Client: What is the target?

Consultant: It is HPr from Halanaerobium, a small phosphocarrier protein of bacterial sugar uptake.

Client: The target sequence is: MRVLEIKLENKSGLHARPASQFVSECQSFEAKIEVEKEGQTVNGKSIMSLMTLGASYGDSIKVKAEGKDEEIAVKKLKNLIKTFK

The starting design, an 88-residue minibinder, is: MDLLEEARREALRVLRRYDRDDDEELLLAVKFLIKFIDRMEGEDDEEFDEEFEIFSELFARGMPEGSREVFRRVARAVRDVYRRFRRQ

Where does it sit?

Consultant: Its second and third helices cover a hydrophobic patch formed by the target's Ile47, Met48 and Met51, with Ala16 and the positively charged Arg17 nearby. All structures and outcomes here come from computation, not measurement.

Client: Is binding to the target preserved in the F36A mutant?

Consultant: No, predicted binding is greatly reduced. The binder's Phe36, in helix 2, rests against the target's Ala16, and with alanine the complex cannot be modelled reliably. Such a small target side chain probably needs a large partner to fill the space above it.

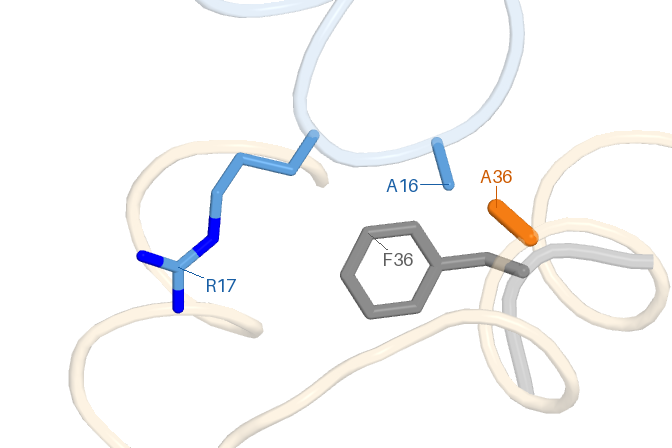
F36A near the target's Ala16 and Arg17, with the old side chain gray, the new one orange and target residues blue. These views use one predicted model apiece and draw its polar contacts as dashes; a bond that most other predictions lack is treated as absent in the text.

Client: Should I expect F59I to boost binding?

Consultant: Yes, a boost is predicted. Isoleucine at this helix 3 position meets the target's Ile47 and Met48, as phenylalanine does. The binder's Ala29 now reaches Met48 too, while its Phe55 leaves the target's Ala16. The smaller, branched side chain may let the helices settle more snugly. This mutant becomes the working design.

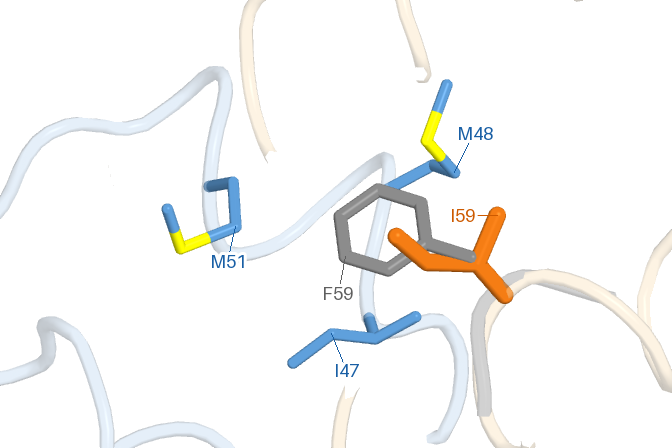
F59I beside the target's Ile47, Met48 and Met51.

Client: Describe the change in predicted affinity resulting from E25Q+E51R.

Consultant: Predicted affinity falls. Binder position 25, in helix 2, only grazes the target's Met48 either way. In helix 3, Arg51 replaces a salt bridge to the target's Arg17 with a neighbouring positive charge. The binder's Glu47 also loses its bridge to Arg17, and its Arg39 leaves the target's His15. Repulsion is the likely cause, though the swaps are not separated.

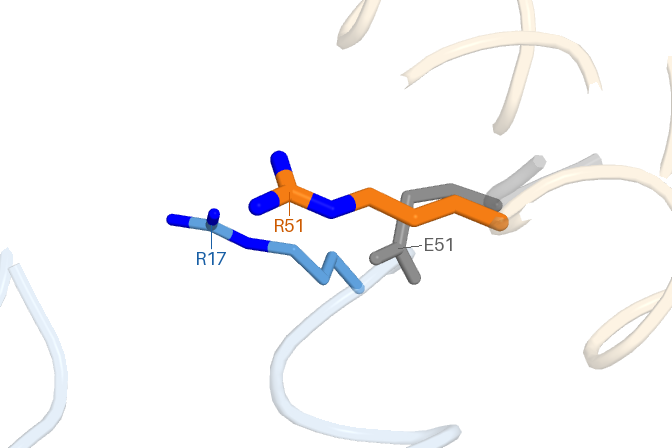
E51R facing the target's Arg17.

Client: Does binding survive in the F36Y mutant?

Consultant: No, it is predicted to weaken sharply. Tyrosine still lies against the target's Ala16, but the binder's Phe55 loses the target's Met51. The added hydroxyl may be hard to accommodate in this nonpolar contact, nudging the surrounding packing out of place.

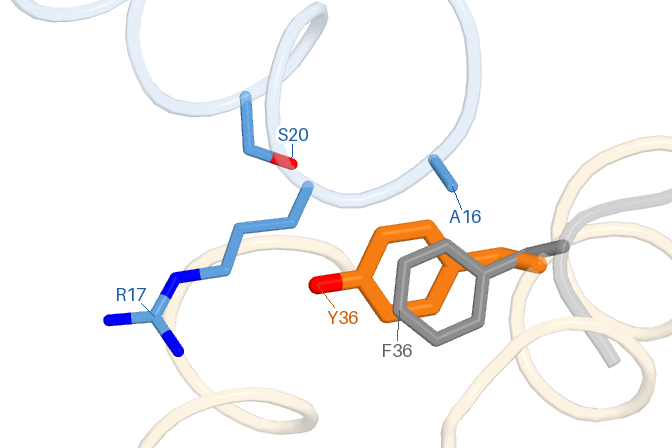
F36Y with the target's Ala16, Arg17 and Ser20.

Client: Should I expect a gain from F55M+L58M?

Consultant: No, expect a steep decline. In the working design's helix 3, Phe55 covers the target's Ile47 and Met51, and Leu58 its Ser20, Val23 and Ile47. The mutant has no dependable modelled placement. Flexible methionines may not reproduce those shapes, but neither swap can be blamed alone.

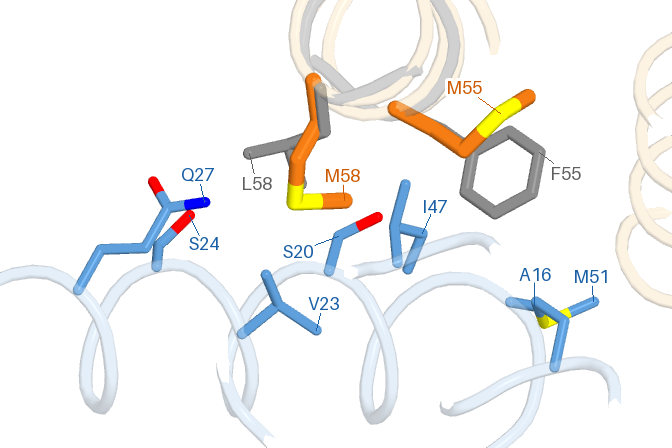
F55M+L58M laid onto the earlier design's pose, near the target's Ser20, Val23, Ile47 and Met51.

Client: How does predicted affinity change with F32Y+I59M?

Consultant: Predicted affinity falls a long way. In the binder's helix 2, Tyr32 keeps phenylalanine's contacts with the target's Met48 and Met51 and adds a hydrogen bond to its Thr52. The binder's Met59 still meets the target's Ile47 and Met48. These contacts don't explain the loss, and an extra hydrogen bond evidently guarantees nothing.

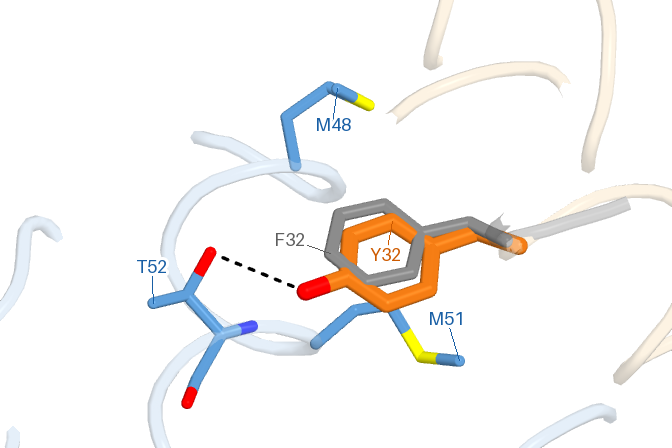
F32Y beside the target's Met48, Met51 and Thr52.

Client: Is binding preserved with F32Y+F36I?

Consultant: No, predicted binding is much reduced, and no trustworthy arrangement emerges. This alters both helix 2 rings, which otherwise cover the target's Met48, Met51 and Ala16. A more polar ring and a shorter, branched side chain may each fit that surface poorly.

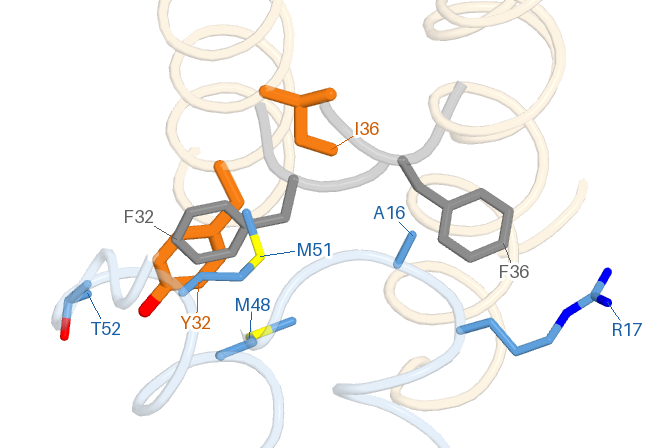
F32Y+F36I with the target's Ala16, Arg17, Met48, Met51 and Thr52.

Client: Should I expect K35R+F36Y to boost binding?

Consultant: No, expect a decline. The binder's Tyr36 stays on the target's Ala16. Next to it, Lys35 only brushes the target's Met51, whereas arginine hydrogen-bonds to that residue's backbone. The drop is smaller than with F36Y alone, so arginine may compensate in part, but the working design still carries only F59I.

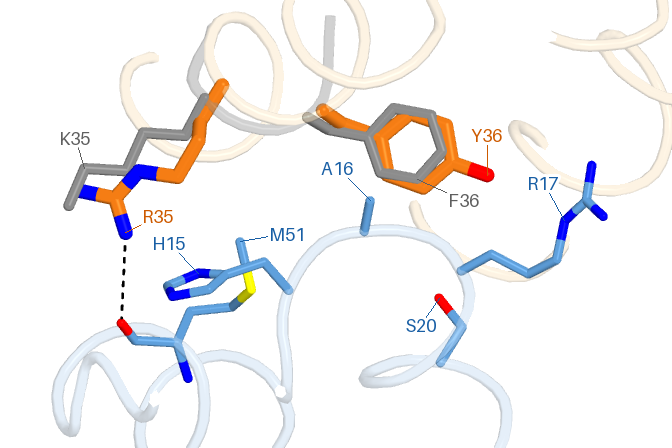
K35R+F36Y near the target's His15, Ala16, Arg17 and Met51.

Client: What does E25A+L28V do to predicted affinity?

Consultant: Predicted affinity falls heavily. Binder position 25 remains marginal to the target's Met48, and Val28, a turn along helix 2, touches Met48 as leucine does. The contacts offer no clear explanation, although valine is shorter and less suited to a helix.

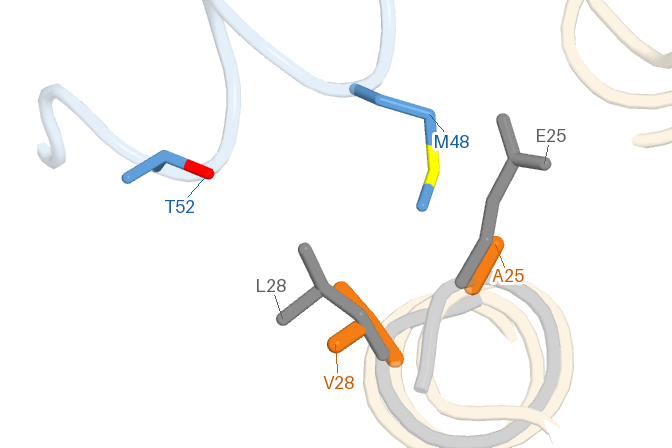
E25A+L28V near the target's Met48 and Thr52.

Client: Is binding retained in the L28A+E51R mutant?

Consultant: No, it is predicted to be far weaker, and the binder's position becomes uncertain. The swaps trim the leucine lying against the target's Met48 and reverse a charge paired with its Arg17. Lost packing and repulsion could both contribute.

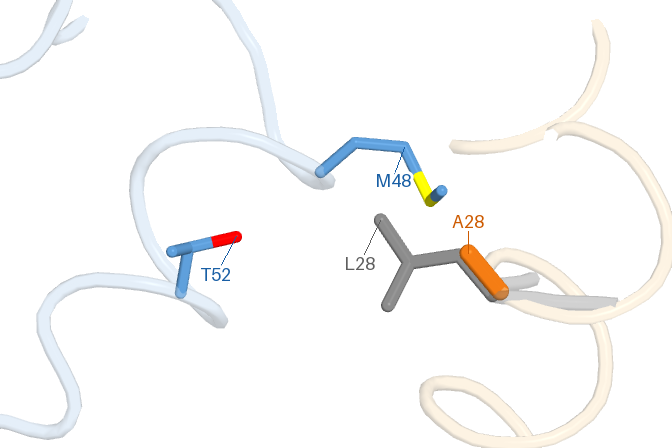
L28A laid onto the earlier design's pose, near the target's Met48 and Thr52.

Client: Should I expect stronger binding from A11G+G62E?

Consultant: Yes, the prediction makes a boost likely. Binder position 11, in helix 1, has no lasting target contact before or after. Nor does Gly62 in helix 3, but glutamate there lies against the target's Ser46 and Met48, hydrogen-bonding to Ser46 and to the backbone of Ile47 and Met48. Exposed backbone amides at the start of a helix suit a carboxylate, so Glu62 is the plausible contributor, though it is not isolated. Both swaps join the working design.

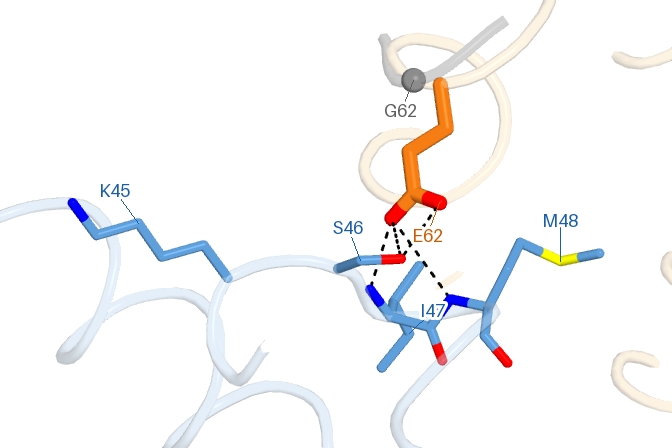
G62E beside the target's Lys45, Ser46, Ile47 and Met48.

Client: Describe the change in predicted affinity with F32M+F36V.

Consultant: Predicted affinity drops steeply. The binder's Phe32 now spans the target's Met48, Met51 and Thr52, but methionine keeps only Met51. Val36 trades the target's Ala16 for Met51. The binder's Phe55 gains the target's Ser20, while its Ala29 and Ile59 lose Met48 and Ile47 respectively. Removing both rings seems to unsettle the hydrophobic centre.

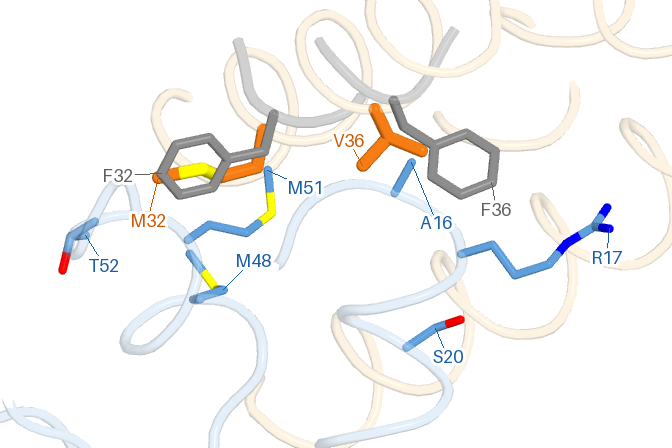
F32M+F36V with the target's Ala16, Met48, Met51 and Thr52.

Client: Is binding preserved in the A29M mutant?

Consultant: No, predicted binding is greatly reduced. Methionine in helix 2 touches the target's Met48, as alanine does, and the binder's Glu25 now meets it too. However, the binder's Leu28 loses Met48 and its Phe32 loses the target's Thr52. The larger side chain probably crowds out its neighbours.

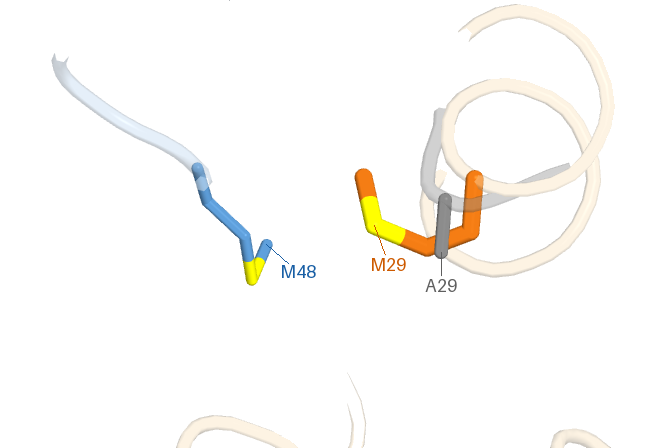
A29M against the target's Met48.

Client: Should I expect M40Y+E51D to boost binding?

Consultant: Yes, a boost is expected. In the binder's loop, Met40 makes no consistent contact, and tyrosine just skims the target's Ala16. The binder's Glu51 by now merely rests against the target's Arg17, whereas aspartate also forms a salt bridge, while the bridge from the binder's Glu43 disappears. The binder's Lys35 gains the target's Met51, and its Arg39 gives up Ala16 and makes a backbone hydrogen bond with the target's Ser12. The shorter acid may align better, but either swap could be responsible. Both enter the working design.

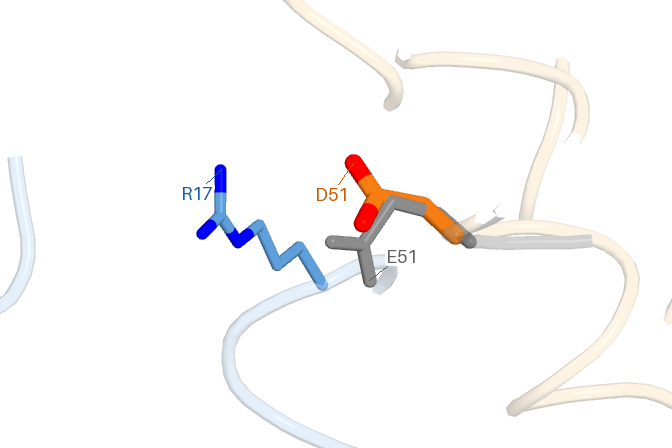
E51D facing the target's Arg17.

Client: How does predicted affinity respond to F32M+R39I?

Consultant: Predicted affinity falls. Here the binder's Met32 keeps both of the target's methionines, Met48 and Met51. At the end of helix 2, Ile39 touches the target's Ser12, His15 and Ala16 but lacks the backbone hydrogen bond that Arg39 has with Ser12. Losing that bond, the ring at 32, or both may account for it.

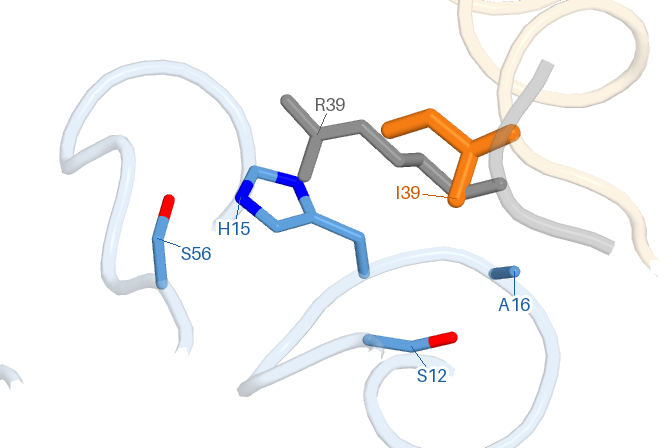
R39I near the target's Ser12, His15, Ala16 and Ser56.

Client: Is binding preserved with I54V+E62Y?

Consultant: No, predicted binding is reduced. Binder position 54, in helix 3, hardly reaches the target's Ser20 either way. Tyr62 hydrogen-bonds to the target's Gln27, abandoning glutamate's contacts with Ser46 and Met48 and its bonds to Ser46 and the Ile47 backbone. That fits a role for the carboxylate, though valine could also matter.

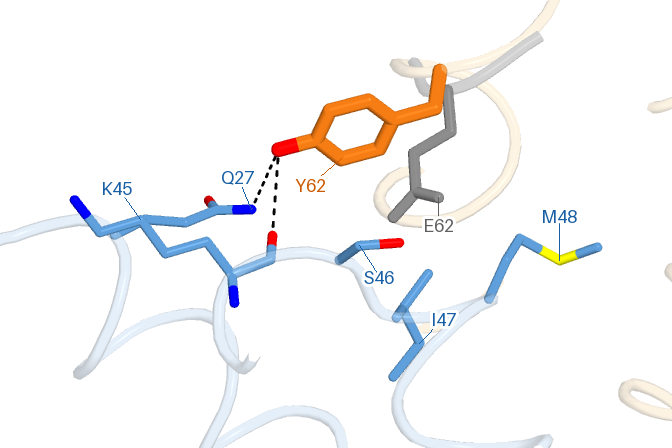
E62Y with the target's Gln27, Ser46, Ile47 and Met48.

Client: Which design is best overall?

Consultant: The working design, carrying A11G+M40Y+E51D+F59I+G62E. Its predicted binding is far better than the starting design's, and its interface is confidently modelled.

Its sequence is: MDLLEEARREGLRVLRRYDRDDDEELLLAVKFLIKFIDRYEGEDDEEFDEDFEIFSELIAREMPEGSREVFRRVARAVRDVYRRFRRQ

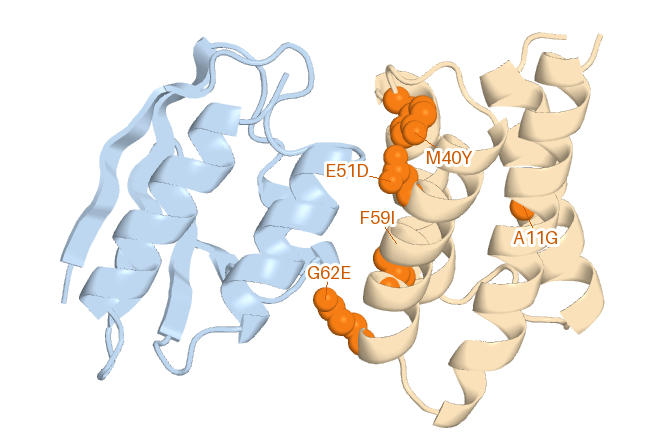
The whole final complex, with the target pale blue, the binder pale orange and side chains that differ from the start as orange spheres.

Client: What does this target want from a binder?

Consultant: The predictions favor a closely fitted hydrophobic centre. Over the target's Ile47, Met48 and Met51, that means the binder's Leu28, Phe32, Phe55, Leu58 and Ile59, with a small residue at 29. The binder's Phe36 covers the target's Ala16, and both alanine and tyrosine are poor substitutes.

Around that centre, they favor acids at binder positions 47 and 51 facing the target's Arg17, glutamate at 62 for the target's Ser46 and adjacent backbone, and arginine at 39 beside its Ser12 and His15. Much of this rests on paired swaps, so individual contributions are uncertain.

They disfavor bulk at binder position 29, shorter side chains at 28, replacing the rings at 32, 36 and 55, and positive charge facing the target's Arg17.